# Fitting a nanobody to the RelE toxin

How can a binder cover greasy side chains while satisfying the charges between them? That was the problem posed by a site on the addiction module toxin RelE from unclassified Candidatus Peregrinibacteria, where phenylalanine, leucine and alanine lie among lysine, arginine and glutamate. Every structure and binding outcome described here was computed, not measured.

Target sequence, possibly one domain of the protein: MYKIVITEHFKKQLKKLVKKDRFLKERVINTLNCFDKNQSIAIGRAIFKIRIQGLGKGKSGGYRLYIFLLEAEGILAPICIYSKNDIESISFDELADHFRLIKAELASLL

Starting nanobody (VHH): QVQLVESGGGLVQVGGSLRLSCVVSGSVFRLALIGWYRQAPGKRREMVADILLSSPPTYAGSVKGRFTISRDNAKKTSYLQMNNVKPEDTGVYYCRLYKRGSYWGQGTQVTVSS

Predicted structure:
Amino acid sequence: MYKIVITEHFKKQLKKLVKKDRFLKERVINTLNCFDKNQSIAIGRAIFKIRIQGLGKGKSGGYRLYIFLLEAEGILAPICIYSKNDIESISFDELADHFRLIKAELASLL
Amino acid sequence: QVQLVESGGGLVQVGGSLRLSCVVSGSVFRLALIGWYRQAPGKRREMVADILLSSPPTYAGSVKGRFTISRDNAKKTSYLQMNNVKPEDTGVYYCRLYKRGSYWGQGTQVTVSS
């Protein structure tokens, strides 16, 4: 079982989405608690991409959550989240920027 | 007091190799985010590589496949192995230790000549 560490950088991203989907925070936390490395899609080293169900209506397309796994330390930290209704995908450069920011915050927290 | 001392810079020919070292004192080295940055004349300081705990290192696109960051926790030292260097790699290279704040070394000059 991993220790889940939520950065302020990620909280700000999630807060924007919760305005339109008030139970999204619960779904994100449940997804992190149930994370299984062996049943997840790796996006390079130590980064995983996870789909999160939306509201199920025609105007809601769900979410994509990127997470960072410090496996030897037993730490799981979300990097970023976005709504498929807002964008189809984020660029590698944008993901790298989010990742850089959460790594710095994690170093301070640990 | 946290101190970072870079060394290993100098003149290197295009296509050559150079190894930079950064010795850190006065901190908990293992738990920090350790990075290498560079600044070319007239440009902003840019990230080259960094490493946190057990995670794989992260590299700037311009150096991926040519540079390797590593660290030796027992010696509190980070290394940047620079292979197949190019003229655009010329600049001052800085070691950074981040833990509740940034600590920087003085920098070491790398000059790539043709």
């Amino acid at each position: 079982m991993y220790k889940i560490v939520i950065t302020e950088h990620f909280k700000k991203q999630l807060k924007k989405l919760v305005k339109k989907d008030r139970f999204l925070k619960e779904r994100v936390i449940n997804t992190l608690n149930c994370f299984d490395k062996n049943q997840s899609i790796a996006i390079g080293r130590a980064i995983f991409k996870i789909r999160i169900q939306g509201l199920g209506k025609g105007k809601s397309g769900g979410y994509r959550l990127y997470i960072f796994l410090l496996e030897a330390e037993g730490i799981l930290a979300p990097i970023c989240i976005y709504s498929k209704n807002d964008i189809e995908s984020i660029s590698f450069d944008e993901l790298a920027d989010h990742f850089r920011l959460i790594k710095a915050e994690l170093a301070s927290l640990l | 007091q946290v101190q970072l001392v870079e060394s290993g810079g100098g003149l290197v020919q295009v296509g050559g190799s150079l190894r930079l070292s950064c010795v850190v004192s006065g901190s908990v080295f293992r738990l920090a985010l350790i990075g290498w940055y560079r600044q070319a004349p007239g440009k902003r300081r840019e990230m080259v590589a960094d490493i946190l705990l057990s995670s794989p290192p992260t590299y700037a696109g311009s150096v991926k496949g040519r540079f390797t960051i590593s660290r030796d926790n027992a010696k509190k030292t980070s290394y940047l192995q620079m292979n197949n260097v190019k003229p655009e790699d010329t600049g001052v290279y800085y070691c950074r230790l981040y833990k509740r704040g940034s600590y920087w070394g003085q920098g070491t000059q790398v000059t790539v000549s043709s």

Residues are numbered sequentially along each chain, not by an antibody scheme. In the starting model, the binder's CDR2 loop reached the target's strand residues F68 and L70 and its helical E73. All three CDRs met the target helix carrying K103, A104, A107 and S108. Each variant was made from, and compared with, the best design so far, called the template.

## 1. L53G and K99L

Together, L53G and K99L were predicted to impair binding severely. In the template, CDR2's L53 lay against target L70 and E73, and CDR3's K99 donated a hydrogen bond to the backbone of target A107. Glycine offers no side chain for packing, and leucine's side chain cannot donate that bond. Either loss could have mattered, but the variant could not be placed reliably. The template stayed.

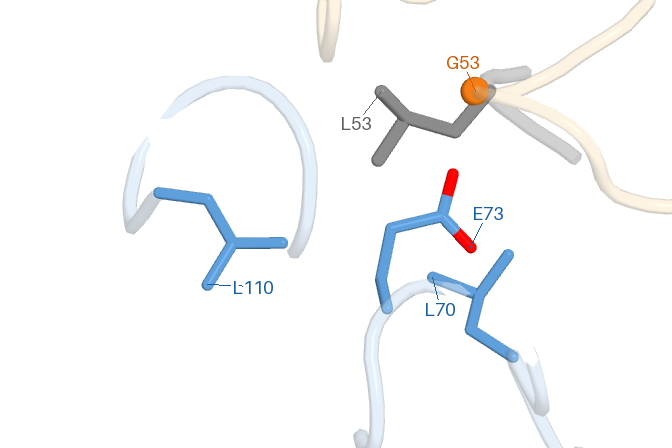
The L53G site with target L70, E73 and L110, showing the old side chain in gray, the new in orange and target residues in blue. The close-ups each come from a single predicted structure, whose polar contacts are dashed; the text goes by what most predictions agree on, which may be fewer bonds.

## 2. L33F and S55K

With L33F and S55K, predicted affinity decreased sharply, and the pair was dropped. CDR1's L33 had rested on target A104, and CDR2's S55 on target F68. The binding mode became uncertain, so crowding by the ring or an ill-placed lysine charge remained only possible explanations.

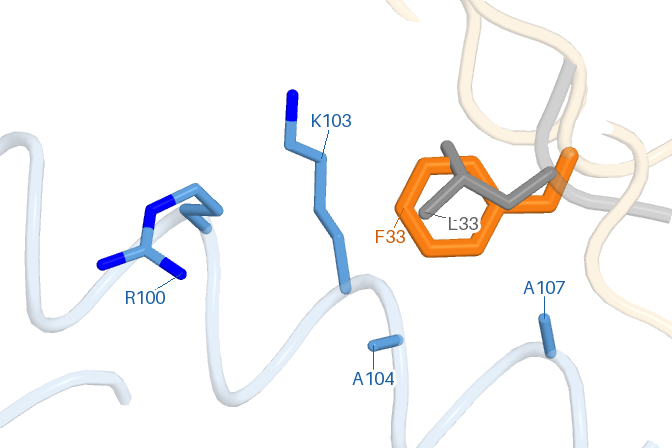
L33F laid onto the template's pose, with target R100, K103, A104 and A107.

## 3. D50N and L53V

The variant carrying D50N and L53V was expected to be a much weaker binder. CDR2's D50 had formed a salt bridge with target K103, which neutral asparagine cannot reproduce. Valine also has less reach than the leucine that touched target L70 and E73. No dependable structure emerged to separate these effects, and the template was kept.

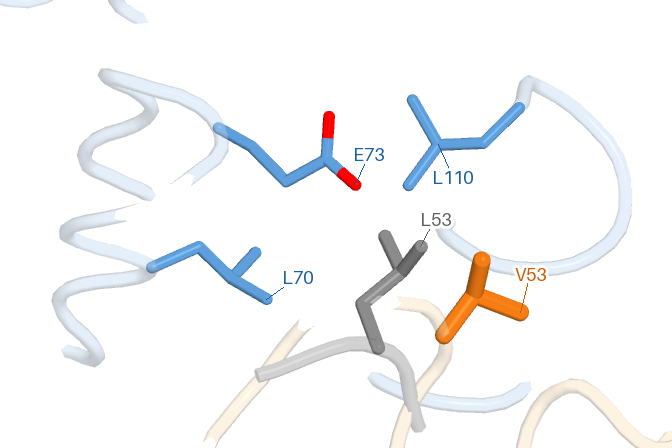
L53V beside target L70, E73 and L110.

## 4. L33M and S55F

L33M combined with S55F was predicted to be highly damaging. Methionine replaced the leucine over target A104, and a large ring replaced the serine beside target F68. Aromatic rings often pair well, but only given room, which may have been lacking here. The model could not settle on a complex, and neither mutation was retained.

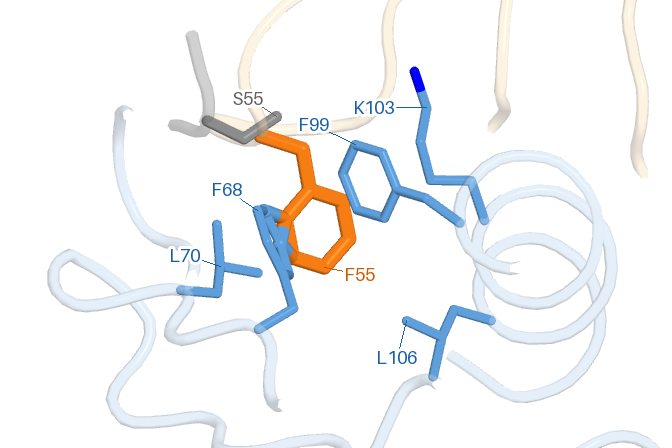
S55F with target F68, L70, F99, K103 and L106.

## 5. L52F

On its own, L52F was predicted to improve binding. The leucine in CDR2 had touched target K103 and A107. Phenylalanine kept those contacts and also reached target F68 and L106, spanning strand and helix. The broader ring probably filled hydrophobic space that leucine had left open. Because nothing else was mutated, the gain belonged to this substitution, and F52 entered the template.

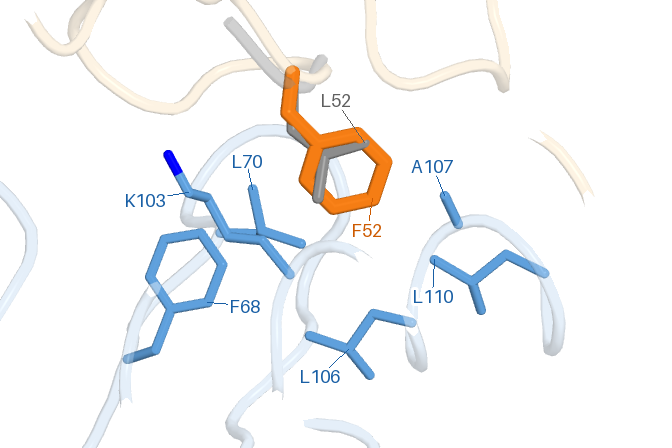
L52F among target F68, L70, K103, L106, A107 and L110.

## 6. L31G and Y98I

Predicted affinity was next evaluated for L31G with Y98I, and it increased. CDR1's L31 had only grazed target A107 and L110, and glycine still brushed A107. In CDR3, isoleucine sat against target A104 as tyrosine had. Elsewhere, the binder's R100 lost its backbone hydrogen bond to target S108. These contacts did not explain the gain, but both mutations were carried forward.

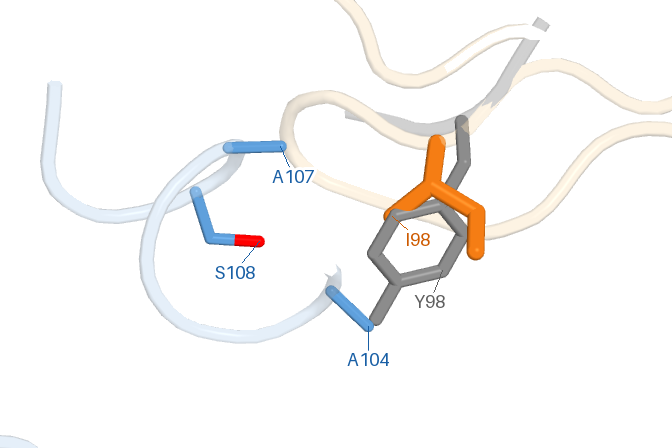
Y98I near target A104, A107 and S108.

## 7. I98D and K99R

The CDR3 pair I98D and K99R was predicted to be advantageous. Aspartate maintained the contact with target A104, suggesting that position 98 did not need a hydrophobic side chain. Arginine preserved lysine's hydrogen bond to the backbone of target A107, although a bond from the binder's backbone at position 99 to target S108 disappeared. Arginine's guanidinium group suits backbone carbonyls, but no new contact accounted for the improvement. This variant became the template.

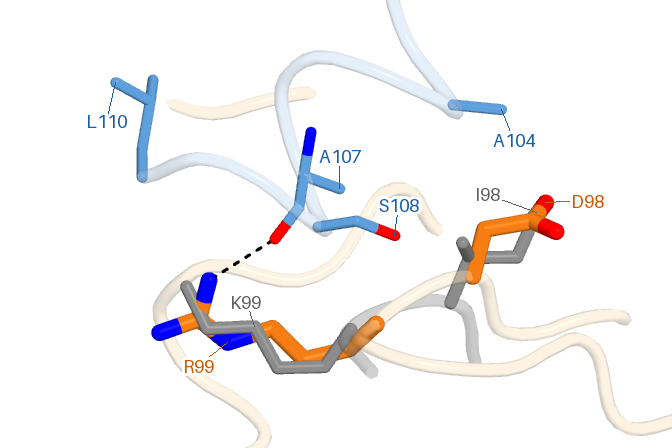
K99R and I98D with target A104, A107, S108 and L110.

## 8. L33R and R99N

Introducing L33R and R99N gave what was expected to be a far weaker binder. By now L33 lay against both K103 and A104 of the target, so arginine there risked repulsion from the lysine. Asparagine may also have been too short for R99's bond to the target's A107 backbone. The geometry was too uncertain to confirm either idea, and both mutations were discarded.

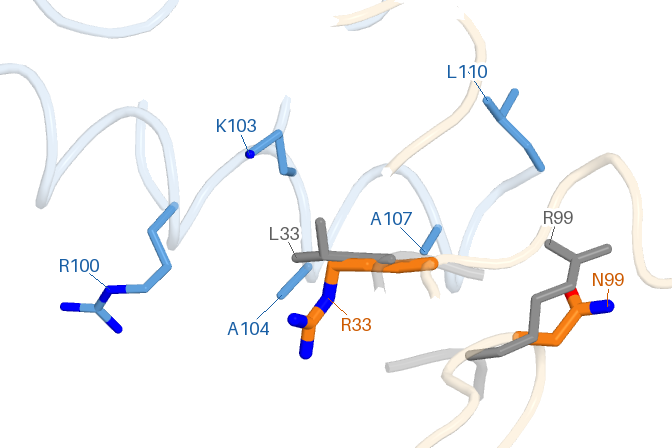
L33R and R99N with target R100, K103, A104, A107 and L110.

## 9. D50W and S55F

D50W plus S55F was predicted to impair binding greatly. Tryptophan removed the charge that had paired with target K103, while phenylalanine again added bulk beside target F68. No trustworthy arrangement was found, and the template stood. The result fitted a need for the salt bridge, for a small residue at 55, or for both.

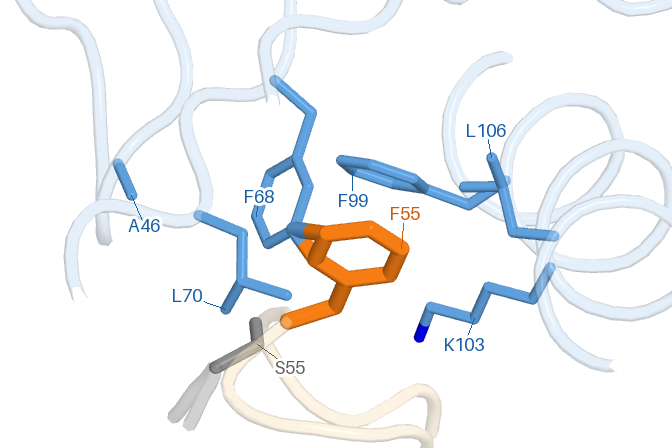
S55F with target A46, F68, L70, F99, K103 and L106.

## 10. L33Y and D98G

For L33Y with D98G, predicted affinity fell steeply. Both original residues had touched target A104, with L33 also meeting K103. Tyrosine may have crowded the helix, while glycine removed a side chain and could have loosened CDR3. With the variant's position on the target unresolved, the template was left unchanged.

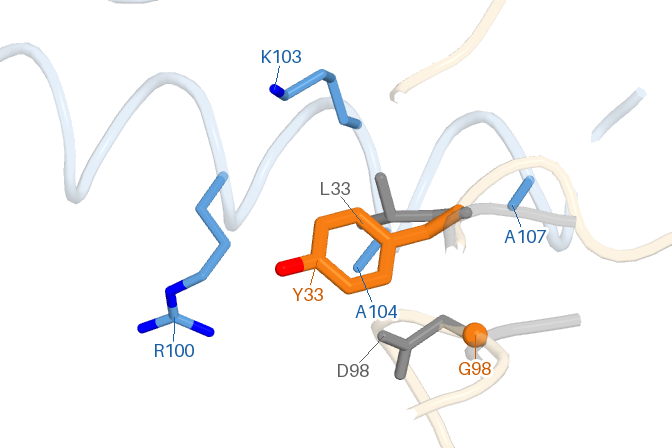
L33Y and D98G laid onto the template's pose, with target R100, K103, A104 and A107.

## 11. S55M and R99S

S55M and R99S were jointly predicted to be very damaging. Methionine extended serine's contact with target F68 to L70 and F99, but the binder's F52 lost touch with F68. Serine at 99 gave up the bond to the target's A107 backbone and formed a backbone-to-backbone bond with target S108. The new contacts apparently did not repay the lost ones, so the variant was set aside.

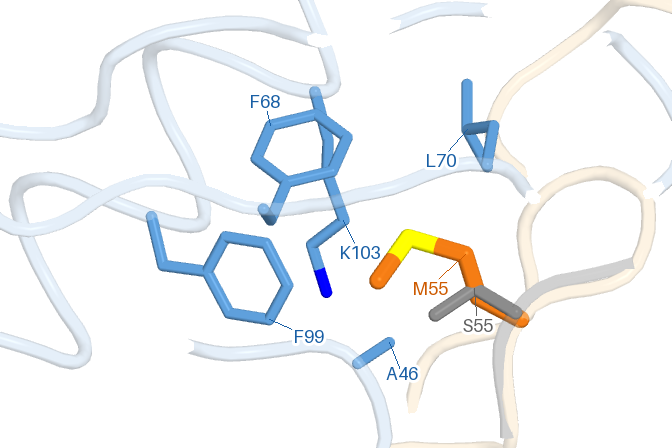
S55M with target A46, F68, L70, F99 and K103.

## 12. L33F and R99H

A variant with L33F and R99H was expected to bind much more weakly. Yet phenylalanine still met target K103 and A104, and histidine still bonded to the target's A107 backbone. The contacts therefore left the decline unexplained, although a poorer fit or the loss of arginine's charge was possible. L33 and R99 remained.

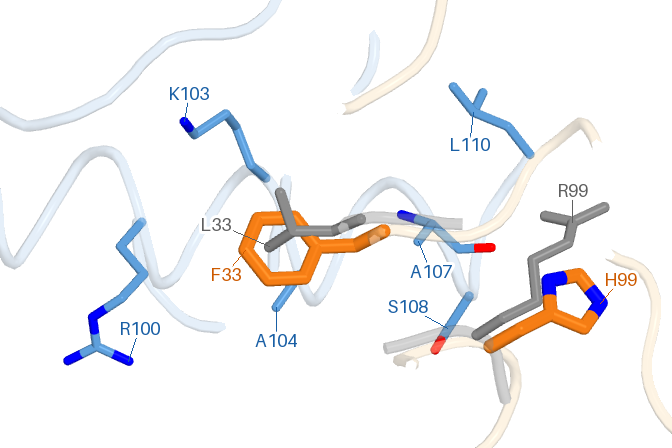
L33F and R99H with target R100, K103, A104, A107, S108 and L110.

## 13. T58S

The single mutation T58S was predicted to be tolerated, with affinity about unchanged. Both side chains at this CDR2 position hydrogen-bonded to target K103. Serine keeps threonine's hydroxyl, so the missing methyl group seemed to contribute little. With no clear gain, the template kept T58.

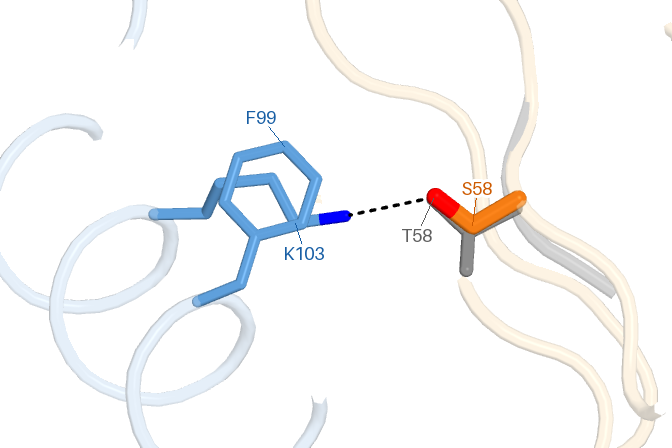
T58S beside target F99 and K103.

## 14. L33V and S55T

When L33V accompanied S55T, predicted affinity decreased greatly. The shorter valine still touched target K103 but no longer reached A104. Threonine stayed against target F68, and the binder's F52 gained contact with target L70. Lost coverage of A104 or an awkward fit of the branched threonine could have been responsible. Neither change was adopted.

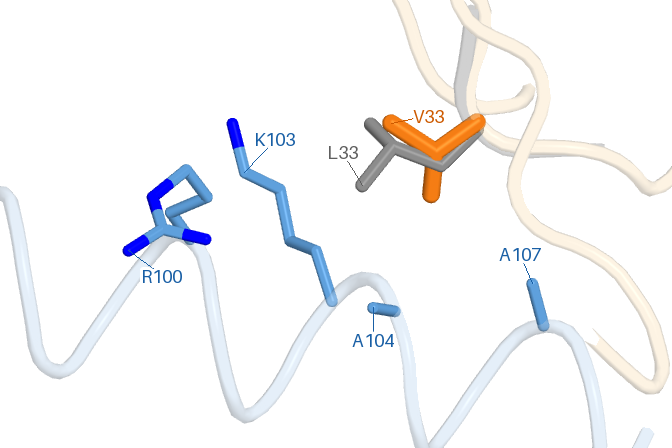
L33V with target R100, K103, A104 and A107.

## 15. L33W and L53K

L33W paired with L53K was predicted to impair binding heavily. Tryptophan demanded much more space than leucine over target K103 and A104. Lysine at 53 might have paired with target E73, but it also brought charge to the position covering target L70. The prediction yielded no credible docking, and both leucines were kept.

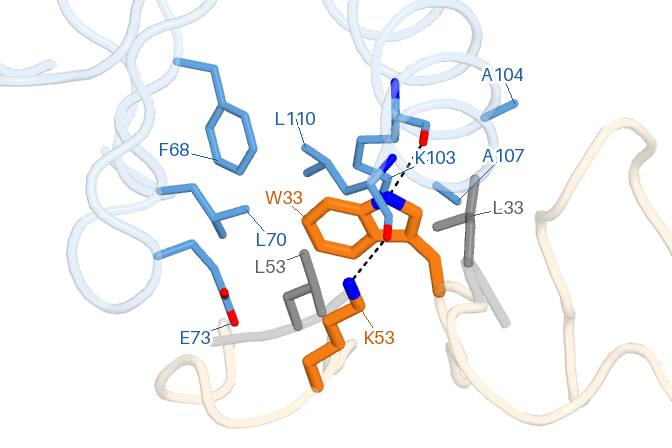
L33W and L53K with target F68, L70, E73, K103, A104, A107 and L110.

## 16. G31L and S55A

The combination of G31L and S55A was expected to be a stronger binder. Restored L31 lightly touched target L110 as well as A107. Alanine kept the contact with target F68, and its small nonpolar side chain plausibly suited that ring. CDR3 also engaged more closely: R99 settled against target A107 and bonded to the backbone of target L110, while the binder's R100 leaned on target S108. Neither mutation could be credited alone, and both joined the template.

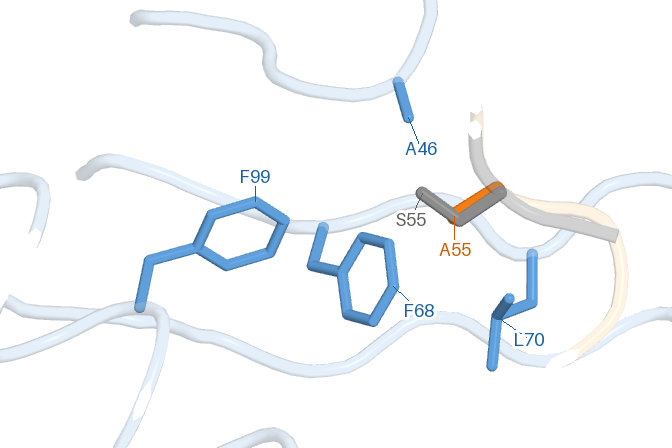
S55A with target A46, F68, L70 and F99.

## 17. L33F and F52D

L33F together with F52D was predicted to be severely damaging. F52 had covered target F68, K103, L106 and A107, and aspartate put a small charged group into this largely hydrophobic patch. However, L33F, over target K103 and A104, had appeared in other much weaker predictions and may have shared the blame. The complex could not be modelled with confidence, and the template was retained.

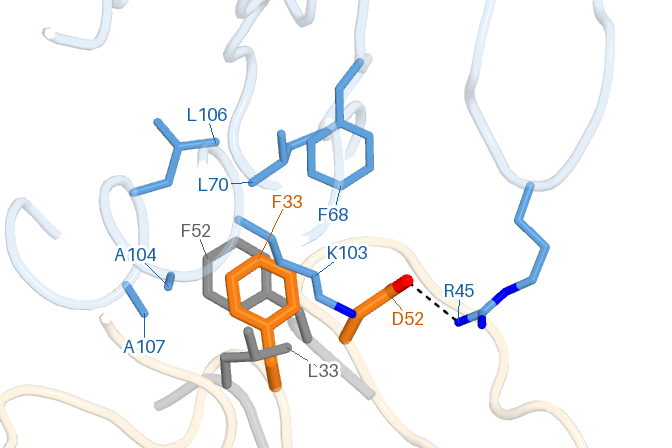
F52D and L33F with target R45, F68, L70, K103, A104, L106 and A107.

## What this target wants from a binder

The best design was variant 16, which differed from the start by L52F, S55A, Y98D and K99R. Its interface was modelled confidently, and it was expected to be a much stronger binder than the starting nanobody.

Final sequence: QVQLVESGGGLVQVGGSLRLSCVVSGSVFRLALIGWYRQAPGKRREMVADIFLSAPPTYAGSVKGRFTISRDNAKKTSYLQMNNVKPEDTGVYYCRLDRRGSYWGQGTQVTVSS

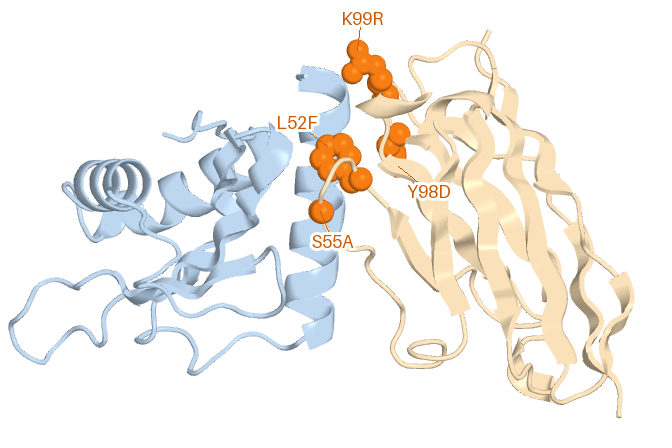
The final complex, with the target in pale blue, the binder in pale orange and side chains that differ from the start as orange spheres.

The predictions favored a hydrophobic CDR2 centre. Phenylalanine at 52, covering target F68, K103, L106 and A107, was the only gain traced to a single mutation. Around it, the best design had leucine at 53 against target L70 and E73, and a small residue at 55 against target F68. In CDR1, leucine at 33 covered target K103 and A104.

Polar partners completed the modelled interface. Target K103 received a salt bridge from D50 and a hydrogen bond from position 58, where threonine or serine served. Binder S54 bonded to target E73. In CDR3, R99 engaged the target backbone at A107 and L110, and the backbone of binder R100 bonded to target S108. Positions 31 and 98 seemed more permissive, while binder R96 remained near the like charge of target R100, an untested possible weakness.

The predictions disfavored variants that replaced L33 or L53, removed the charge at 50, put aspartate at 52, enlarged position 55, or lacked a long basic side chain at 99. Each of these changes came paired with another mutation, so they are best treated as cautions, with their individual costs unknown.